The target is a stress-response A/B barrel domain-containing protein from Spirosomataceae.

Target sequence: MAFACSPKEESQEVETEATSEANPITEPAEINPFIHHVYFYLNNPESKEDRDKLVEGLNKLAEVETIQAHYIGFPASTDREVIVKDYQVSWMCFFKNLEEEEMYQKDPIHLKFIEDYGHLWSTVKVYDSIGE

Starting nanobody, numbered sequentially along the chain like the target: EVQLVESGGGLVQPGGSLRLSCAASGSISEIEAMAWYRQAPGKGRELVAGIFGGILISYADSVKGRFTISRDNAKNTLYLQMNSLRPEDTAVYYCAFLVRLSGSSEWTNYWGQGTLVTVSS

Structure prediction before any mutation:
């Protein structure tokens, strides 16, 4: 007599506050993705016009071939003191590995992005991480 | 911290030449961009010429064929050779470097204080 075993349910330790505004997701990175995460600090932090110009540039930058997935975000309306909210725009990219992120840095699209939009920010903070 | 010091501005007659220099100080680890901008009275700041990623050299249409950007990596110095100057080139010229300092995870735009170029007969 065969008994049905329930398929093992996936653990639901989901911690996501992501909005439905995420960019379209391409195929997931391989199991050890290289994540390049940039936080932009604008010269004029209160300027919606400058923020919108930066986002325009990032949408063009998203066309770089080695980007597997990307997301453009803004500080969430959260209030815990540990949360860093002093940036204006978050740019998160997934790459296959470090080599493909380095190709992105030298891509003509990336260089044109710096040329056309680089004057908008005072500083960017970059966090690179890799999965196992 | 980085300080940018422009020099080489001045008064010149139309058709004349000037060479601007911008020396960067500080413990710079990487340079992503180096550029000259200018701002004429009553106008917005505009890109004149730039070197991006060490590869892309770009010029505003109004200066192509007359201006030449170059750099000396050993001295972290950016140059702008300005030939065949015209009255409409009159502006304050600013250099800007997008750099990462040694030991930093931040990329920062630094701007010089500007050097005045006046082209007048």
């Amino acid at each position: 007599m065969a008994f049905a075993c329930s398929p093992k349910e996936e653990s639901q330790e989901v911690e996501t506050e992501a909005t439905s505004e995420a960019n379209p997701i391409t195929e997931p990175a391989e199991i050890n993705p290289f994540i390049h995460h940039v936080y932009f600090y604008l010269n004029n932090p209160e300027s919606k016009e400058d923020r919108d110009k930066l986002v325009e540039g990032l949408n063009k930058l998203a066309e770089v071939e080695t980007i597997q997935a990307h997301y453009i975000g803004f500080p969430a309306s959260t209030d815990r003191e540990v949360i860093v909210k002093d940036y204006q725009v978050s740019w998160m990219c997934f790459f296959k590995n470090l080599e493909e992120e380095e190709m992105y840095q030298k891509d003509p699209i990336h260089l044109k992005f710096i040329e056309d939009y680089g004057h908008l920010w005072s500083t960017v903070k970059v966090y690179d991480s890799i999965g196992e | 911290e980085v300080q940018l010091v422009e020099s080489g501005g001045g008064l010149v007659q139309p058709g004349g030449s000037l060479r601007l220099s911008c020396a960067a100080s500080g413990s710079i680890s990487e340079i992503e961009a180096m550029a000259w901008y200018r701002q004429a009275p009553g106008k917005g700041r505009e890109l004149v010429a730039g070197i991006f990623g060490g590869i892309l050299i770009s010029y505003a249409d109004s200066v192509k064929g007359r201006f030449t950007i170059s750099r000396d990596n050993a001295k972290n110095t950016l140059y702008l050779q300005m030939n065949s100057l015209r009255p409409e080139d009159t502006a304050v010229y600013y250099c800007a470097f997008l750099v990462r300092l040694s030991g930093s995870s931040e990329w920062t735009n630094y701007w010089g204080q500007g050097t005045l170029v006046t082209v007048s007969s």

All structures and changes in binding described here are computed predictions, not laboratory measurements.

Round 1 makes three edits in the nanobody's CDR3: Ser102Asp, Gly103Arg and Ser105Asn. Ser102 and Gly103 have no lasting contact with the target, while Ser105 pairs backbone to backbone with the target's strand residue Val126. The combination is predicted to improve binding and becomes the running best. Asn105 keeps the pairing, the other two positions stay unengaged, and the binder's Leu98 eases off target Trp121. These contacts do not explain the gain.

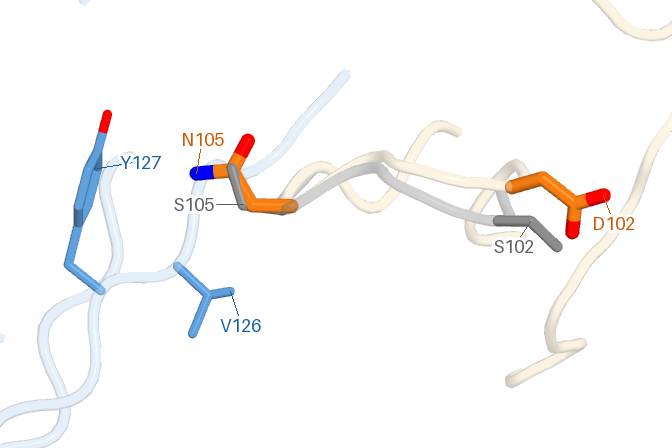
Ser105Asn and Ser102Asp near target Val126 and Tyr127, with old side chains in gray, new ones in orange and target residues in blue. Only one of the repeated predictions is pictured each time, with dashes for its possible hydrogen bonds; the text goes by what most predictions agree on, which may be fewer bonds.

Round 2 tries Leu56Tyr in CDR2, where the leucine rests against Leu111 on a target helix. The variant underperforms in silico and is set aside. Tyr56 still meets Leu111 and adds a hydrogen bond to target Glu115, but the binder's Glu32 loses contact with target Ile114. The larger ring may disturb the fit along the helix by more than the new bond repays.

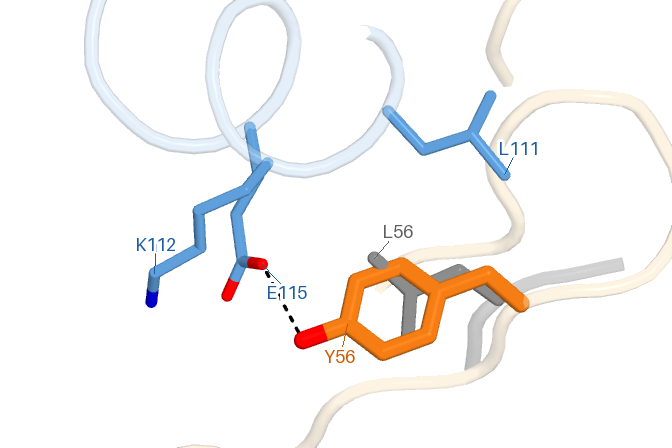
Leu56Tyr beside target Leu111, Lys112 and Glu115.

Round 3 combines Phe52Trp, Leu56Ile and Ser58Tyr in CDR2. Phe52 lies against target Ile114 and Glu115, Leu56 touches Leu111, and Ser58 hydrogen-bonds to Glu115. By the model, this design is far less likely to bind, and it is dropped. No reliable bound arrangement emerges. Two enlarged side chains could crowd the helix, though the edits cannot be judged separately.

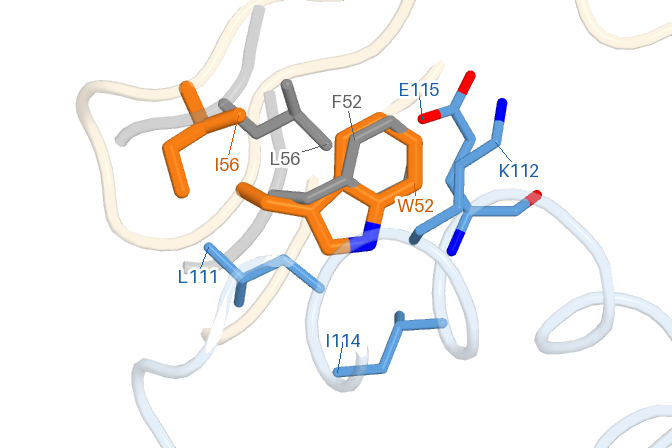
Phe52Trp and Leu56Ile, overlaid on the earlier design's pose, with target Leu111, Lys112, Ile114 and Glu115.

Round 4 brings Ile55Pro in CDR2 together with Thr108Val and Asn109Leu in CDR3. Ile55 contacts target Leu111, and Thr108 hydrogen-bonds to Thr123. Asn109 bonds to the backbone of target Gly118 and Trp121, and both touches and pairs with Ser122. The set is predicted to impair binding severely and is not kept. The model cannot place the nanobody with confidence. Valine and leucine side chains cannot form hydrogen bonds and proline restricts the backbone, so several causes are plausible.

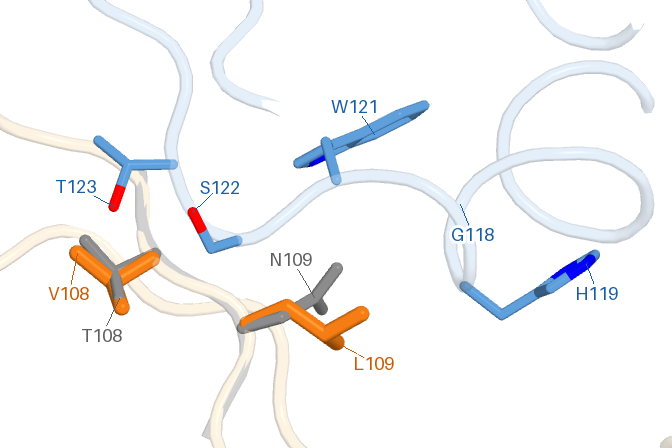
Asn109Leu and Thr108Val, overlaid on the earlier design's pose, near target Gly118, His119, Trp121, Ser122 and Thr123.

Round 5 changes only the CDR2 serine that hydrogen-bonds to target Glu115, with Ser58Arg. It underperforms in silico by a wide margin, leaving the running best unchanged. Although arginine could in principle form a salt bridge with glutamate, the complex has no dependable geometry. The site probably suits a short hydrogen-bond donor and lacks room for a long side chain.

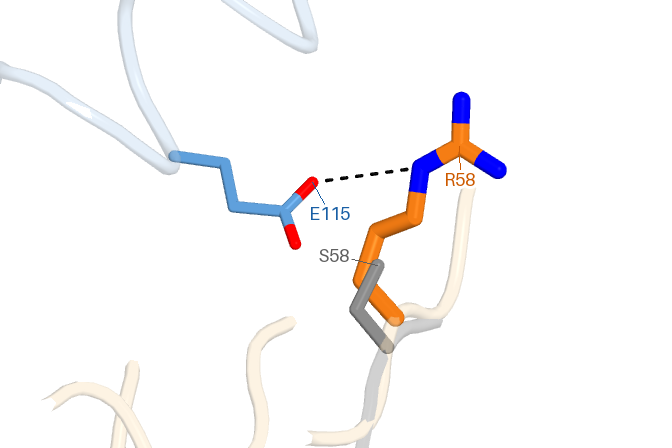
Ser58Arg next to target Glu115.

Round 6 tests Asn109Trp, replacing the CDR3 residue that meets target Gly118, Trp121 and Ser122. This single edit is predicted to improve binding greatly, and it joins the running best. Trp109 keeps the bond to Gly118's backbone and the pairing with Ser122, and now lies against Gly118 and Trp121. Elsewhere, binder Asn105 gains another bond to target Val126's backbone, while framework Trp111 leaves target His119. The likely advantage is that tryptophan can donate a hydrogen bond while spreading a broad ring over the space beside a glycine.

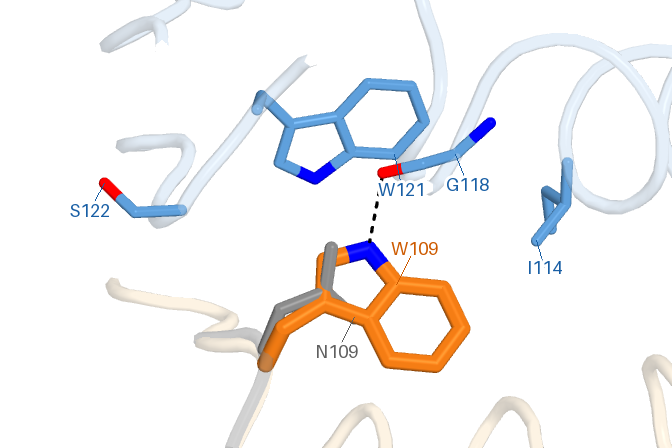
Asn109Trp among target Ile114, Gly118, Trp121 and Ser122.

Round 7 applies Leu56Gly, Asn105Ser and Trp109Gln. The outgoing residues contact target Leu111, the Val126 backbone, and the Gly118, Trp121 and Ser122 patch, respectively. The result is much less likely to bind, by the model, and is discarded. Its placement on the target is uncertain. Removing both a leucine and an indole ring plausibly costs too much buried surface.

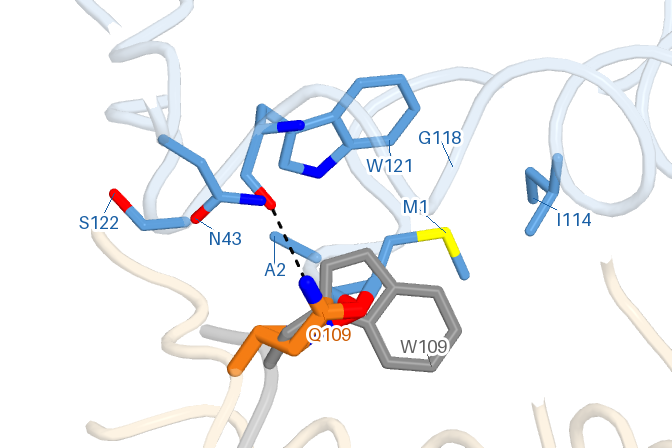
Trp109Gln with target residues including Ile114, Gly118, Trp121 and Ser122.

Round 8 groups Gly53Arg in CDR2 with Trp107Tyr and Thr108Leu in CDR3. Gly53 only grazes target Leu111, Trp107 pairs with Val124's backbone and leans on that residue, and Thr108 bonds to Thr123. A large impairment of binding is predicted, so the running best stands. There is no trustworthy complex to inspect. Bulk at position 53 or the missing hydroxyl at 108 could be responsible, but no edit is isolated.

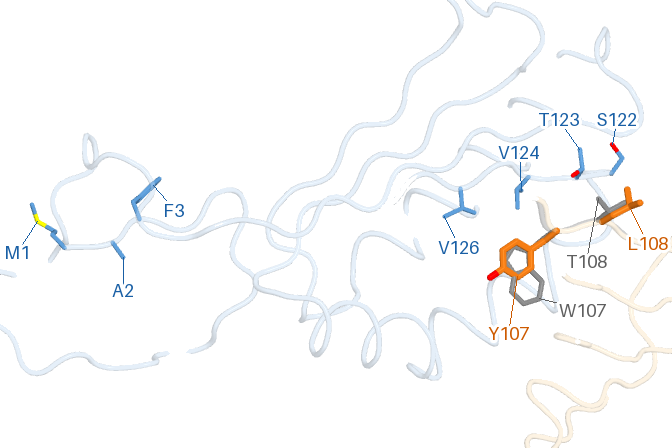
Trp107Tyr and Thr108Leu near target Ser122, Thr123, Val124 and Val126.

Round 9 introduces Phe52Lys, Leu56Gln and Trp107Met, at positions that cover target Ile114 and Glu115, Leu111, and Val124, respectively. The design heavily underperforms in silico and goes no further. The nanobody shifts: Lys52 touches Leu111 and bonds to the backbone of target Gln105, Gln56 bonds to that of Lys106, and Met107 stays on Val124. Other contacts appear, but binder Glu32 and Ile55 come off the helix. New polar bonds seem a poor trade for the original hydrophobic fit.

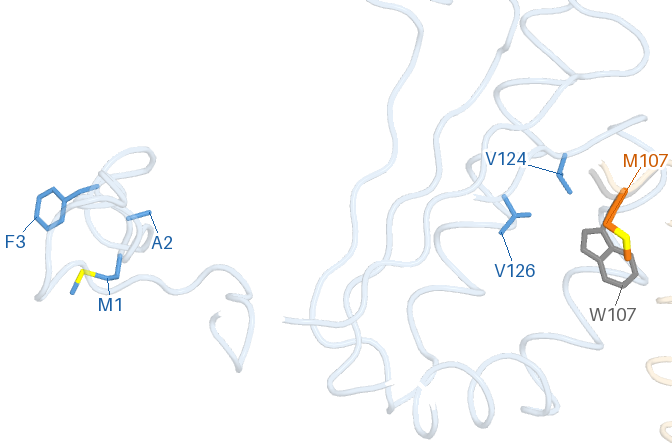
Trp107Met with target residues including Val124 and Val126.

Round 10 consists of Gly53Asn, Ser58Leu and Trp107Phe. The glycine skims target Leu111, the serine bonds to Glu115, and the tryptophan sits on Val124. The model makes this variant far less likely to bind, and none of the edits is retained. No convincing binding mode is found. Losing the hydroxyl at 58 would fit the earlier replacements there, though the other edits may contribute.

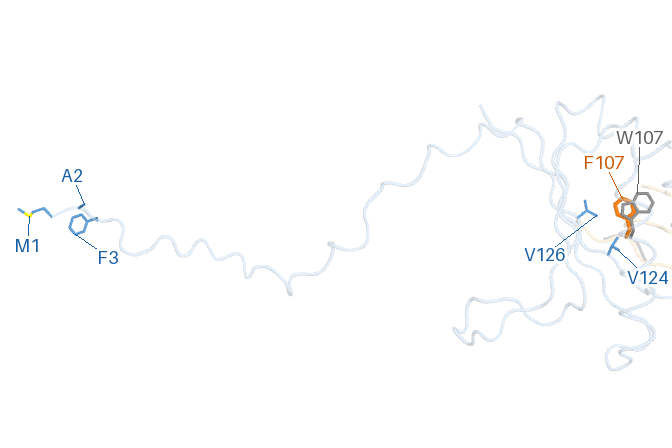
Trp107Phe with target residues including Val124 and Val126.

Round 11 makes Glu32Gln in CDR1, along with Phe52Tyr and Trp107Tyr. Glu32 touches target Ile114, Phe52 covers Ile114 and Glu115, and Trp107 engages Val124. Predicted binding is essentially unchanged, and the running best stays. All three positions hold their contacts, with Tyr52 also reaching Leu111 and Tyr107 reaching Val126, while binder Asn105 loses its extra bond. Tyrosine appears acceptable at both aromatic sites, which suggests that the other edits drove the decline in round 8.

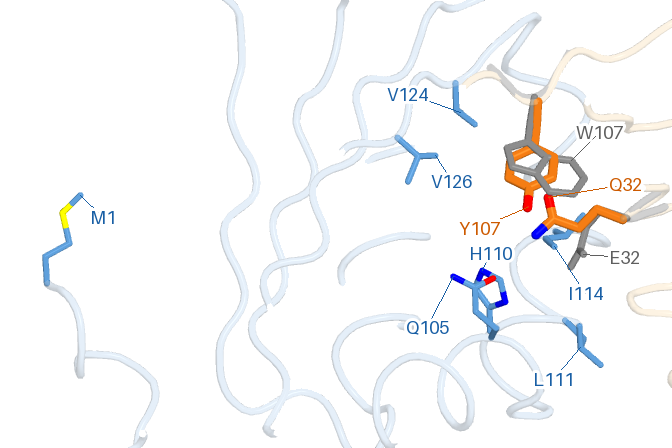
Trp107Tyr and Glu32Gln with target residues including His110, Ile114, Val124 and Val126.

Round 12 is Trp109Asp alone, exchanging the ring that lies on target Gly118 and Trp121. It is predicted to impair binding sharply and is rejected. The model settles on no clear pose. Aspartate offers neither a broad surface nor a side-chain donor for Gly118's carbonyl, and its charge is probably unwelcome there.

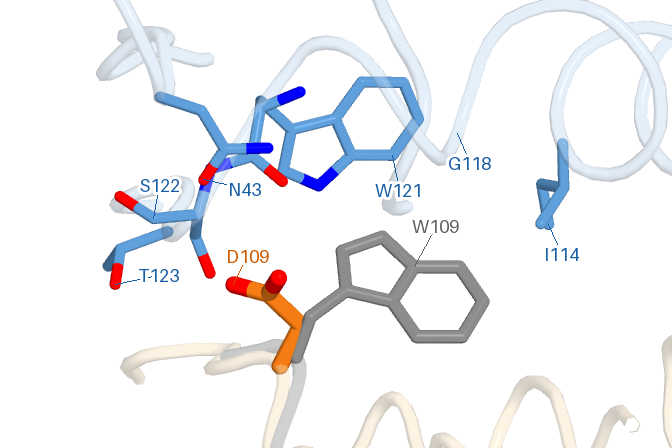
Trp109Asp, overlaid on the earlier design's pose, near target Ile114, Gly118, Trp121 and Ser122.

Round 13 joins Glu32Gln, Phe52Leu and Ile55Leu. All three original residues face the target helix, at Ile114, at Ile114 and Glu115, and at Leu111, respectively. In silico, the variant underperforms substantially and is left behind. Gln32 makes only glancing contacts, Leu52 touches Leu111 and Glu115 but misses Ile114, and Leu55 disengages. Binder Trp109 picks up Ile114, apparently without compensating. Since Gln32 was tolerated in round 11, poorer shape matching in CDR2 is the likelier cause.

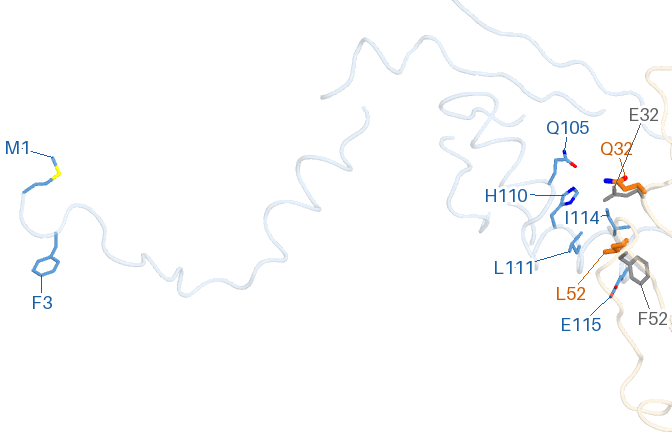
Phe52Leu and Glu32Gln with target residues including His110, Leu111, Ile114 and Glu115.

Round 14 carries Ser29Phe and Glu32Ile in CDR1, plus Leu98Phe in CDR3. Ser29 has no stable target contact, Glu32 touches Ile114, and Leu98 just brushes Ile114 and Trp121. This design outperforms the running best in silico and replaces it. Phe98 now sits against Trp121, and binder Trp107 extends to target Val126. Phe29 remains unengaged, and Ile32 only skims Ile114. Fuller aromatic packing is a reasonable explanation, though the three edits share the credit.

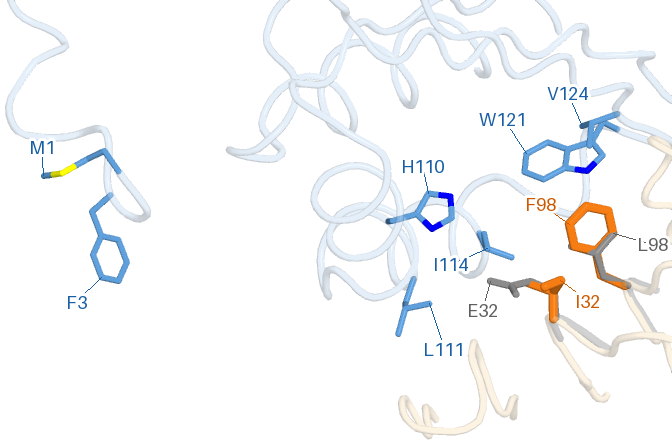
Glu32Ile and Leu98Phe with target residues including Ile114, Trp121 and Val124.

Round 15 makes Phe98Leu, Asn105Ser and Trp107Leu in CDR3. Phe98 contacts target Trp121, Asn105 bonds to Val126's backbone, and Trp107 spans Val124 and Val126. Binding is predicted to be strongly impaired, so the edits are not adopted. The backbone pairing survives, but Leu98 hardly reaches Trp121, Ser105 lacks the extra bond, and Leu107 covers only Val124. Strand pairing seems to need support from larger side chains.

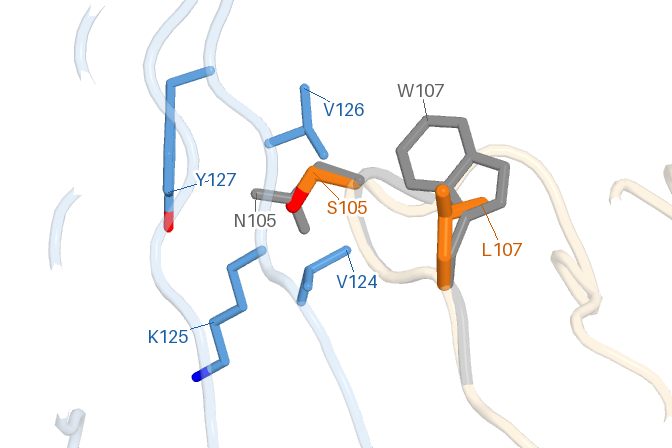
Trp107Leu and Asn105Ser along target Val124, Lys125, Val126 and Tyr127.

The best design overall comes from round 14 and carries Ser29Phe, Glu32Ile, Leu98Phe, Ser102Asp, Gly103Arg, Ser105Asn and Asn109Trp. By the model, it is far more likely to bind than the starting nanobody, and its interface is predicted with confidence.

Final sequence: EVQLVESGGGLVQPGGSLRLSCAASGSIFEIIAMAWYRQAPGKGRELVAGIFGGILISYADSVKGRFTISRDNAKNTLYLQMNSLRPEDTAVYYCAFFVRLDRSNEWTWYWGQGTLVTVSS

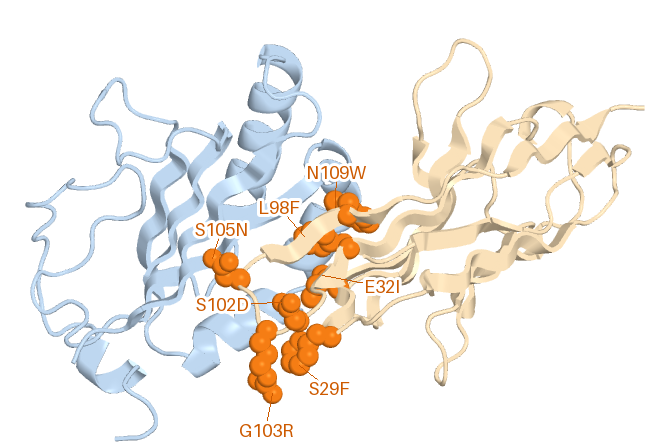
The whole final complex, with the target in pale blue, the binder in pale orange and side chains that differ from the start as orange spheres.

The predictions favor a binder that pairs with the target's Ser122 to Val126 strand while covering the neighboring helix. In CDR3, positions 105, 107 and 109 supply the backbone pairing, Glu106 forms a salt bridge with target Lys125, and Thr108 bonds to Thr123. The clearest preference is for tryptophan at 109, against target Gly118 and Trp121. Tryptophan or tyrosine suits 107, over the target's valines, and phenylalanine at 98 and asparagine at 105 are supported only as parts of combined edits.

On the helix, the model favors phenylalanine or tyrosine at binder position 52, the aliphatic Ile55 and Leu56 against target Leu111, and a small serine at 58 for Glu115. Framework Tyr37 and Leu47 complete the interface at target His119 and Glu115. The single edits to avoid are aspartate at 109, arginine at 58 and, less severely, tyrosine at 56. Combinations that enlarge Gly53, remove Thr108's hydroxyl or give up the aromatic rings at 52 or 107 also fare poorly in the predictions, although the cost of each edit alone is unknown.